A valine sat midway along a helix of the target, a DNA-binding response regulator of the OmpR family. With a neighbouring methionine and isoleucine it formed a greasy patch, across which a 67-residue minibinder laid two helices. All structures and outcomes here were computed rather than measured, with a model judging each interface.

Target: MPYTILVADDEPAIRTMLEVILSADGHEIVAVPDGKAALDYLRDHTPDVMLLDIKMPHMDGFEICSRVKRVKRLRDTPVLLLTGFDDDQTRDHAKLVGADDIVYKPLSGKNLRGRVNQLVAARRP

Starting binder: SEEDEEEDERHKENLRKALKIMLKYDSDEELILLKKSMIRFAKKKEKNPEKAIKALEELIEEKKKEQ

Here is the predicted structure of the unmutated complex.
Amino acid sequence: MPYTILVADDEPAIRTMLEVILSADGHEIVAVPDGKAALDYLRDHTPDVMLLDIKMPHMDGFEICSRVKRVKRLRDTPVLLLTGFDDDQTRDHAKLVGADDIVYKPLSGKNLRGRVNQLVAARRP
Amino acid sequence: SEEDEEEDERHKENLRKALKIMLKYDSDEELILLKKSMIRFAKKKEKNPEKAIKALEELIEEKKKEQ
């Protein structure tokens, strides 16, 4: 059963890696290079899952997550935030904006696919 | 066509970088699955998928010889 996954990361190699990993389960991946492109996509589409890099130019993943969770059409879509660094401030901020998961880069592909699949399965009874 | 060749090399380099990350953090069994996914990705996204696939296969083989 194919799902649509929005992926936002400003590093082209990371975007490619995420697309390869997540498409291994047959999902459709929409990969965008920044927060503005992510919001442009979200104006007209409702993905099944969002993977958002926290550090992106112009609008970071926290801000996008916060906006998504305030919009009725989008607020039940699971949001997984990606970060290169683990610190308490980042984890606390992710909880504040309502993120459904936070994971550190780099992450094994099997582990990432497992987390994404769990979020989608919990949403879809 | 010259700009197309330059863009193809950039896309190929992005694939190589992605593979190197996955080779570092994934098991041999996972890499079999990801190799299939990378081939599908290259056929779908690359203008010259044959060159990209060959480069990926060479990198995988090189990694096996090192470790």

That valine was the target's Val20, flanked by Met17 and Ile21. Nearby, a target loop carrying Pro106 and Ser108 led into a helix bearing Gly109, Lys110 and Arg113. Each variant was made by changing the best binder so far, the incumbent, and was compared with it.

## Variant 1: p.Phe41Lys

Phe41, on the binder's second helix, lay against the target's Thr16, Glu19 and Val20. With lysine there, the variant scored below the incumbent. It could not be placed reliably on the target, perhaps because lysine covered this surface less well than a flat ring.

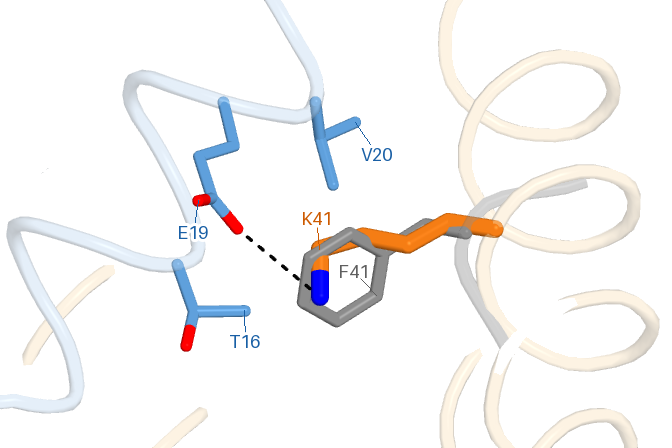
The p.Phe41Lys change beside Thr16, Glu19 and Val20, with the old side chain gray, the new one orange and target residues blue. The close-ups each come from a single predicted structure, whose polar contacts are dashed; the text goes by what most predictions agree on, which may be fewer bonds.

## Variant 2: p.Tyr25Ile/p.Glu30Asp/p.Phe41Arg

Phe41 changed alongside Tyr25, which touched the target's Pro106, and Glu30, which engaged its Lys110 and Arg113. The result was about level with the incumbent, which stayed. In a shifted pose, Ile25 lost contact, Asp30 kept the hydrogen bond and salt bridge, and Arg41 paired with the target's Glu19. Gains may have offset losses.

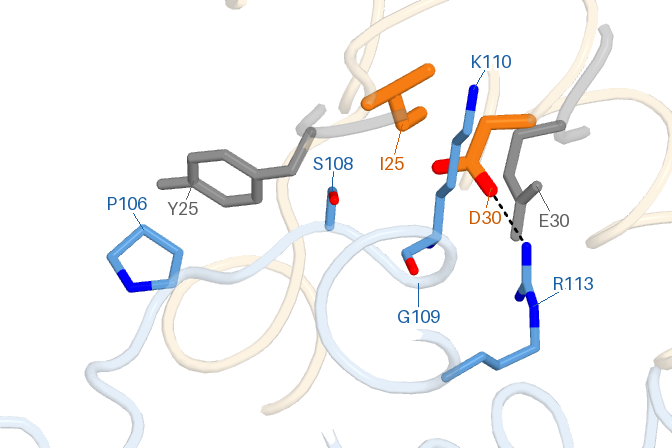
The p.Glu30Asp/p.Tyr25Ile changes near target Pro106, Lys110 and Arg113.

## Variant 3: p.Glu30Gln

The binder's Glu30 hydrogen-bonded to the target's Lys110 backbone and formed a salt bridge with Arg113. Glutamine scored below the incumbent and left the pose uncertain. Since it has nearly the same shape, the missing negative charge was the likely cause.

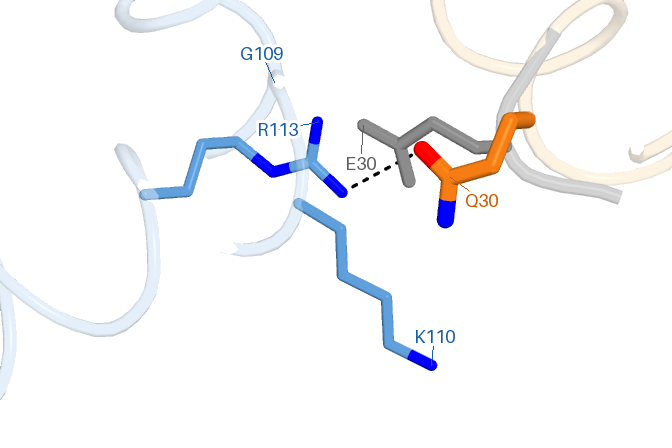
The p.Glu30Gln change beside target Gly109, Lys110 and Arg113.

## Variant 4: p.Asp26Leu/p.Phe41Trp/p.Lys44Asn

Asp26, in the binder's loop, met the target's Ser108 and Gly109, while Phe41 covered Val20 and Lys44 paired with the target's Glu28. Replacing all three scored far below the incumbent. No dependable pose emerged, and either lost polar contacts or the bulkier ring could have been responsible.

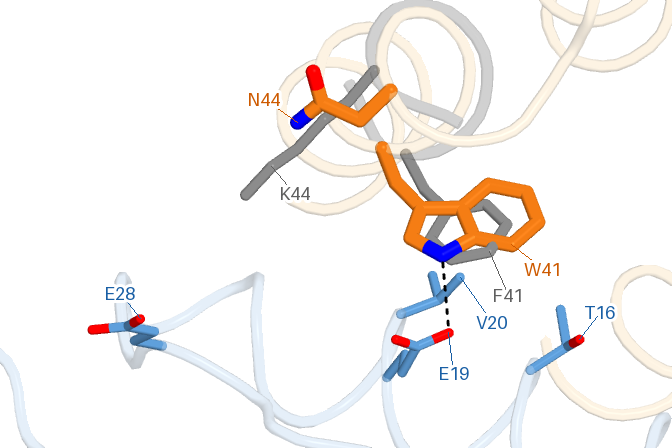
The p.Phe41Trp/p.Lys44Asn changes with target Thr16, Glu19, Val20 and Glu28.

## Variant 5: p.Glu46Phe

Glu46 sat in a loop after the binder's second helix, without lasting target contact. Phenylalanine there scored far above the incumbent and was carried forward. It made no stable contact either, though the binder's Asn14 gained the target's Ala13 and Ala18 left its Thr16. These small shifts did not explain so large a gain.

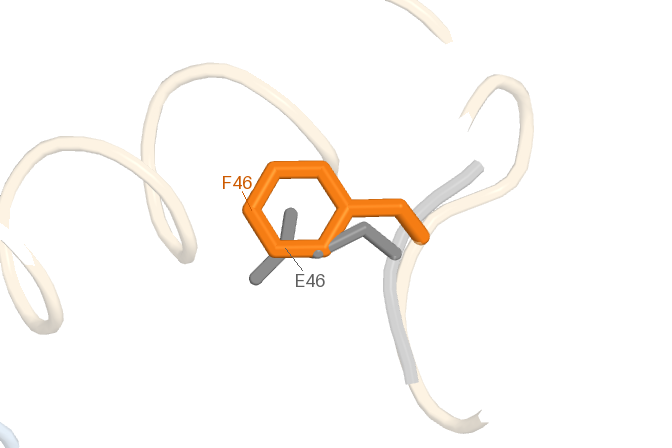
The p.Glu46Phe change, with no target residue near enough to draw.

## Variant 6: p.Arg40Lys

Arg40, on the binder's second helix, only grazed the target's Ser23 and Ala24. Lysine scored on a par with the incumbent and was not kept. It had no regular partner, suggesting a peripheral position.

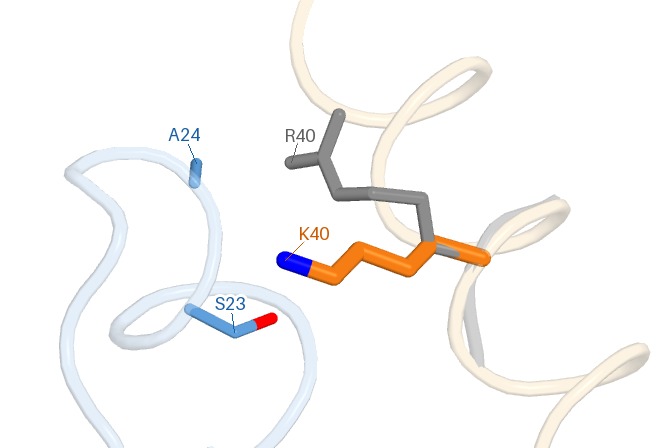
The p.Arg40Lys change near target Ser23 and Ala24.

## Variant 7: p.Asp26Glu/p.Met38Arg/p.Lys45Ile

The binder's Asp26 hydrogen-bonded to the target's Ser108 and Gly109, Met38 rested on Val20, and Lys45 paired with Glu19. This combination scored below the incumbent. Glu26 kept the Gly109 bond, but Arg38 hardly reached Val20 and Ile45 lost the salt bridge. Either loss could have mattered, though neither was tested alone.

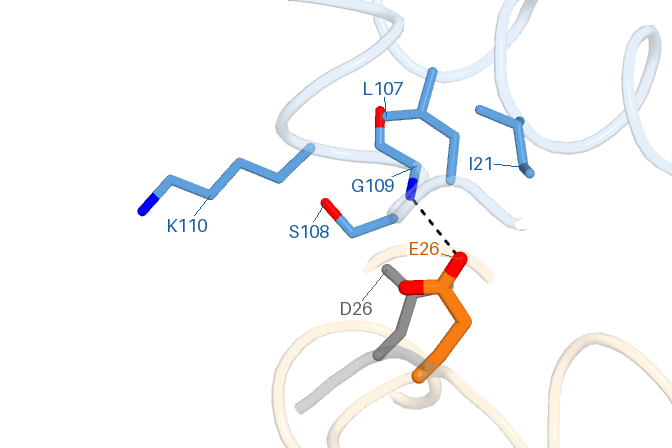
The p.Asp26Glu change beside target Ser108, Gly109 and Lys110.

## Variant 8: p.Asn14Leu/p.Tyr25Lys/p.Ser37Asp

The binder's Asn14 touched the target's Pro12 and Ala13, Tyr25 met Pro106, and Ser37 hydrogen-bonded to Ser23 and the Val20 backbone. The variant came in far below the incumbent. Leu14 kept its neighbours, Lys25 lost Pro106, and Asp37 gained a salt bridge with the target's Arg113. Placing a charge against Val20 may have cost more than that bridge returned.

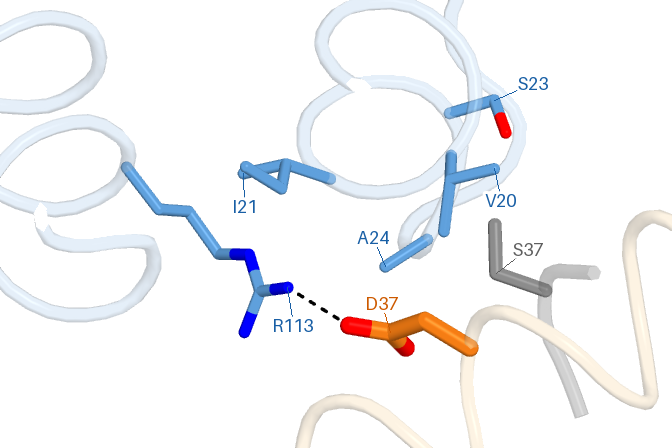
The p.Ser37Asp change among target Val20, Ser23, Ala24 and Arg113.

## Variant 9: p.Tyr25Phe

Tyr25 ended the binder's first helix, leaning on the target's Pro106. Removing its hydroxyl put the variant below the incumbent. The ring still met Pro106, while the binder's Asp26 lost its hydrogen bond to Ser108. The contacts offered no firm explanation.

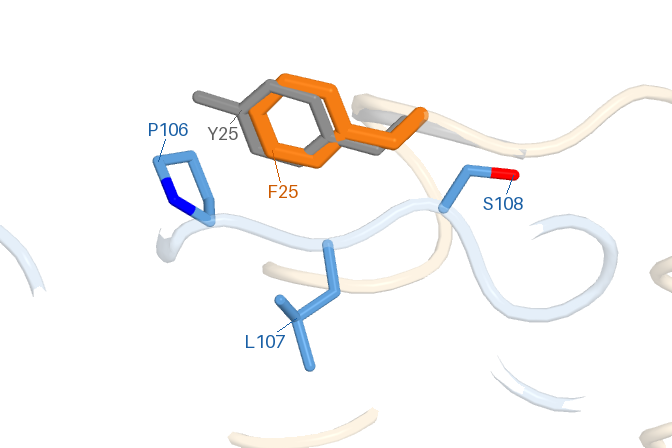
The p.Tyr25Phe change beside target Pro106, Leu107 and Ser108.

## Variant 10: p.Met22Phe/p.Glu30Thr/p.Leu33Glu

The binder's Met22 nestled against the target's Met17 and Val20, Glu30 held Lys110 and Arg113, and Leu33 touched Ala24. Together the changes scored far below the incumbent, with no trustworthy pose. A rigid ring, a lost salt bridge and a charge facing nonpolar surface were all plausible causes.

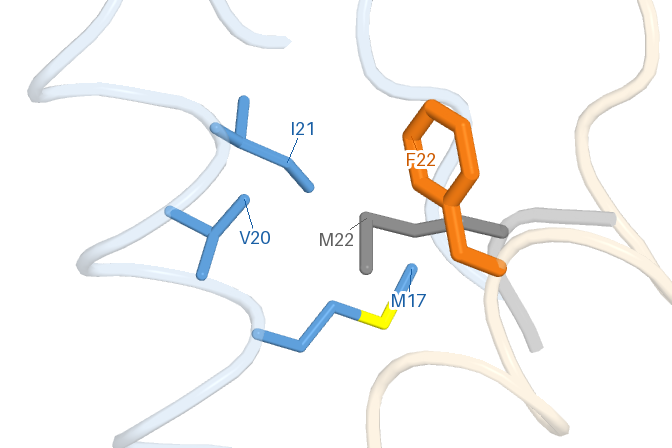
The p.Met22Phe change against target Met17, Val20 and Ile21.

## Variant 11: p.Asp26Pro

From the loop between the binder's helices, Asp26 bonded to the target's Ser108 and Gly109 backbone. Proline scored far below the incumbent. The binder had no clear placement, possibly because proline both removes the carboxylate and restricts how a loop can turn.

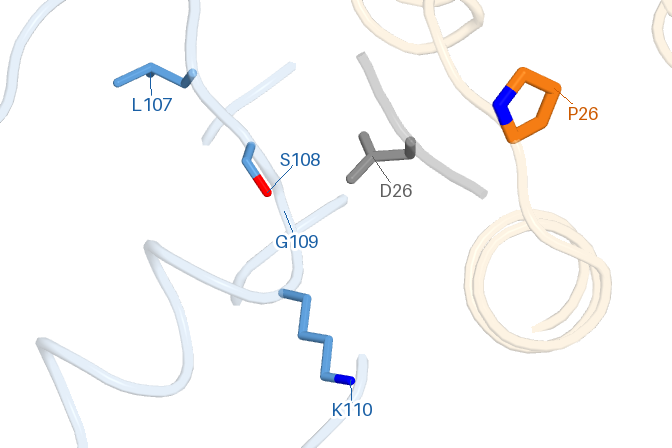
The p.Asp26Pro change near target Leu107, Ser108, Gly109 and Lys110.

## Variant 12: p.Tyr25Thr

Threonine replaced the binder ring that rested on the target's Pro106. The variant roughly matched the incumbent and was not adopted. Thr25 still touched Pro106 and added a hydrogen bond to the target's Leu107 backbone, perhaps compensating for its smaller size. The Asp26 bond to Ser108 disappeared again.

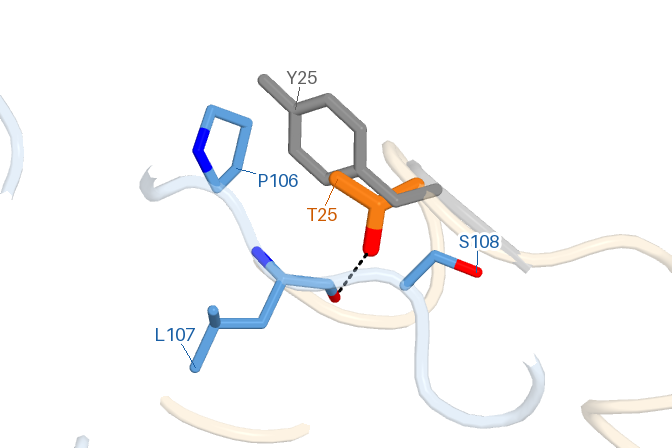
The p.Tyr25Thr change beside target Pro106, Leu107 and Ser108.

## Variant 13: p.Arg40Glu

This change reversed the charge of the binder's Arg40, which brushed the target's Ser23 and Ala24. It scored about even, leaving the incumbent in place. Glu40 made no lasting contact. Asp26 also lost its Ser108 bond here, so that loss alone probably did not explain p.Tyr25Phe.

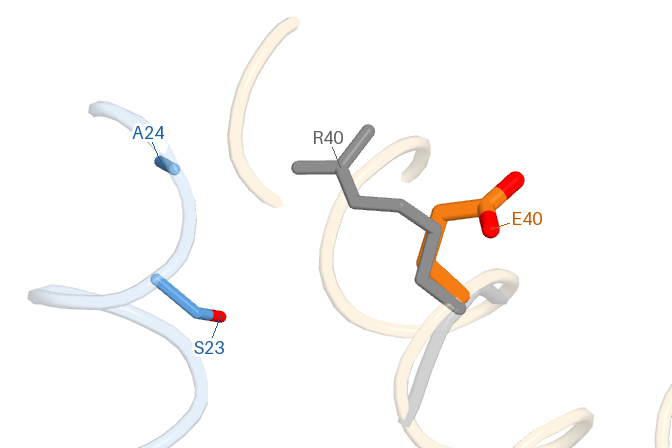
The p.Arg40Glu change near target Ser23 and Ala24.

## Variant 14: p.Asp26Glu/p.Lys35Leu/p.Ser37Ala

The binder's Asp26 bonded to the target's Ser108 and Gly109, Lys35 had no regular target partner, and Ser37 bonded to Val20 and Ser23. The trio scored above the incumbent and replaced it. Glu26 still touched Ser108 and bonded to Gly109, Leu35 stayed off the interface, and Ala37 sat on the target's Val20 and Ala24 without serine's hydrogen bonds. A small, helix-favoring nonpolar residue may have suited that spot, but no single change could be credited.

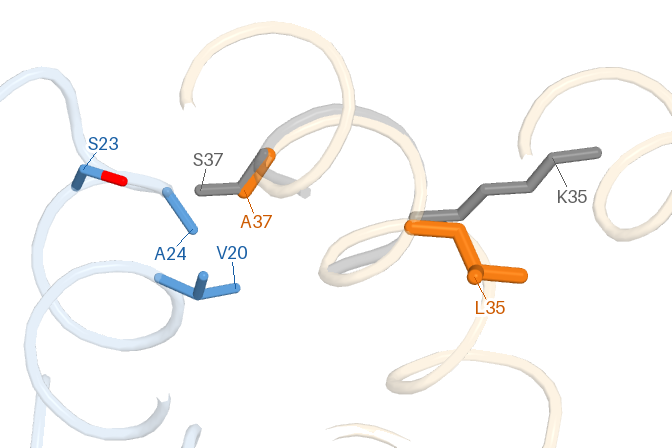
The p.Ser37Ala/p.Lys35Leu changes with target Val20, Ser23 and Ala24.

## Variant 15: p.Glu30Tyr

The binder's Glu30 still linked the target's Lys110 backbone and Arg113. Tyrosine landed far below the incumbent. It touched Gly109, Lys110 and Arg113, hydrogen-bonding to the Gly109 backbone and to Arg113, but formed no salt bridge. Extra contacts apparently could not replace the charge.

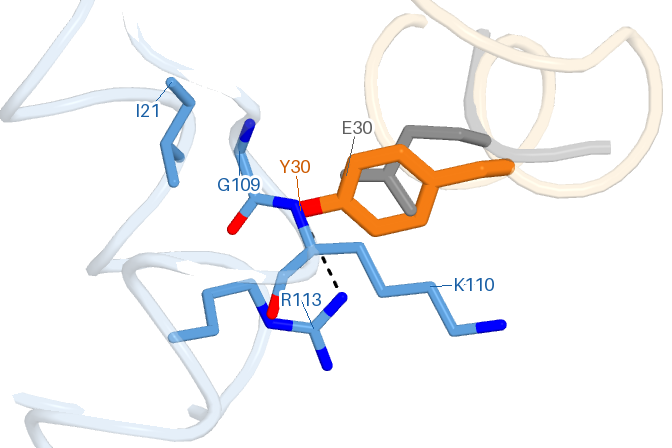
The p.Glu30Tyr change among target Ile21, Gly109, Lys110 and Arg113.

## Variant 16: p.Leu34Met

Leu34, on the binder's second helix, pressed against the target's Val20 and Ile21. Methionine scored much like the incumbent and was not retained. It kept both contacts, suggesting that a similarly sized hydrophobic side chain could serve, although Ala37 slipped off the target's Ala24.

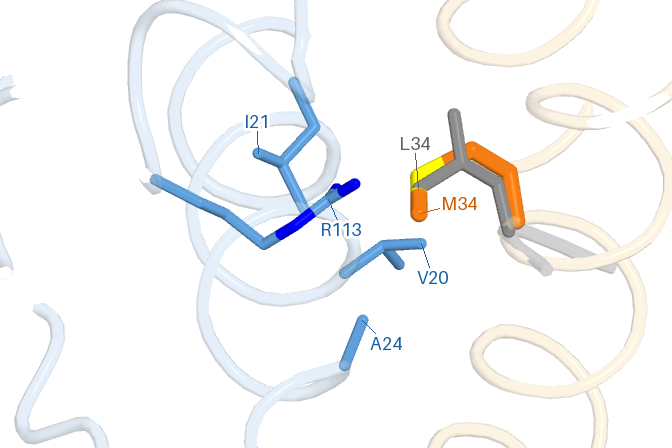
The p.Leu34Met change against target Val20, Ile21 and Ala24.

## Variant 17: p.Leu31Ile

Leu31, early in the binder's second helix, had no persistent target contact. Isoleucine made no real difference, and the incumbent stood. It too stayed off the target, and the neighbouring Glu30 lost its packing against Lys110 but kept its polar bonds, which probably mattered more.

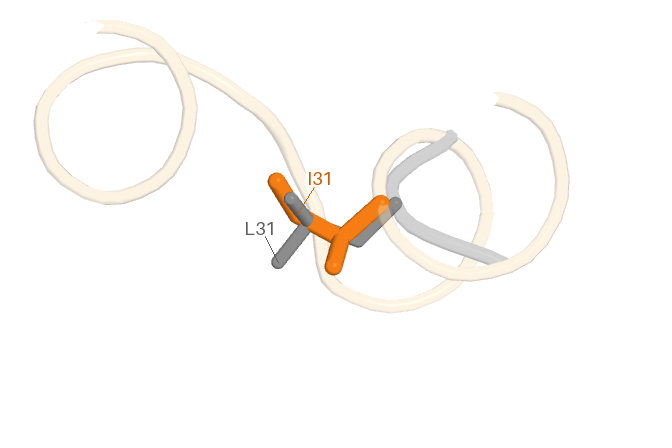
The p.Leu31Ile change, with no target residue close enough to show.

## Variant 18: p.Lys36Tyr

Lys36, on the same binder helix, lay outside the interface. Tyrosine scored about level with the incumbent and was left behind. The ring found no target partner, which likely explained the indifference.

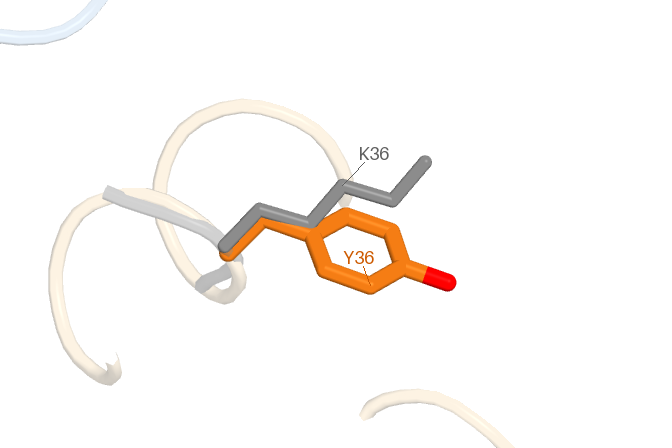
The p.Lys36Tyr change, with no target residue within drawing range.

## What the predictions favored

The best design was variant 14, carrying p.Asp26Glu/p.Lys35Leu/p.Ser37Ala/p.Glu46Phe. It scored far above the start, with a confidently predicted interface.

Final binder: SEEDEEEDERHKENLRKALKIMLKYESDEELILLLKAMIRFAKKKFKNPEKAIKALEELIEEKKKEQ

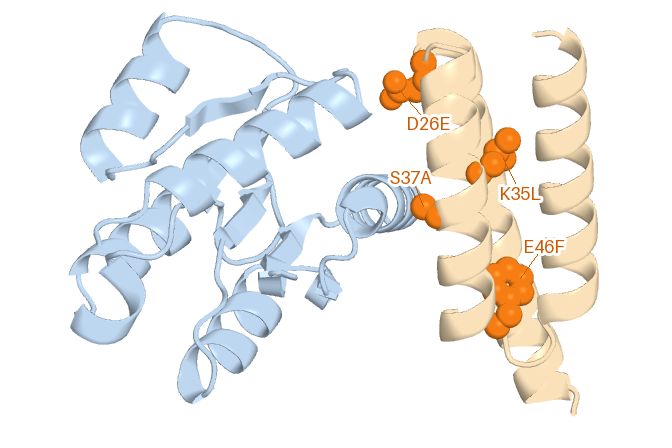
The final complex, with the target pale blue, the binder pale orange and side chains that differ from the start as orange spheres.

The predictions favored a nonpolar cover for the target's Met17, Val20, Ile21 and Ala24. Binder Ala18, Ile21 and Met22 supplied it from one helix, and Leu33, Leu34, Ala37, Met38 and Phe41 from the other. Around it, they favored acids at binder position 26, facing the Gly109 backbone, and position 30, facing Lys110 and Arg113, while Lys45 paired with the target's Glu19. Position 25 accepted tyrosine or threonine, both bearing a hydroxyl. Positions 31, 36 and 40 tolerated what was tried, yet the largest gain came from Phe46, off the contact surface and unexplained.

The clearest things to avoid were a neutral residue at 30, proline at 26, phenylalanine at 25 and lysine at 41. New charges at 33, 37 or 38 also looked unfavorable, though they were only tried alongside other changes.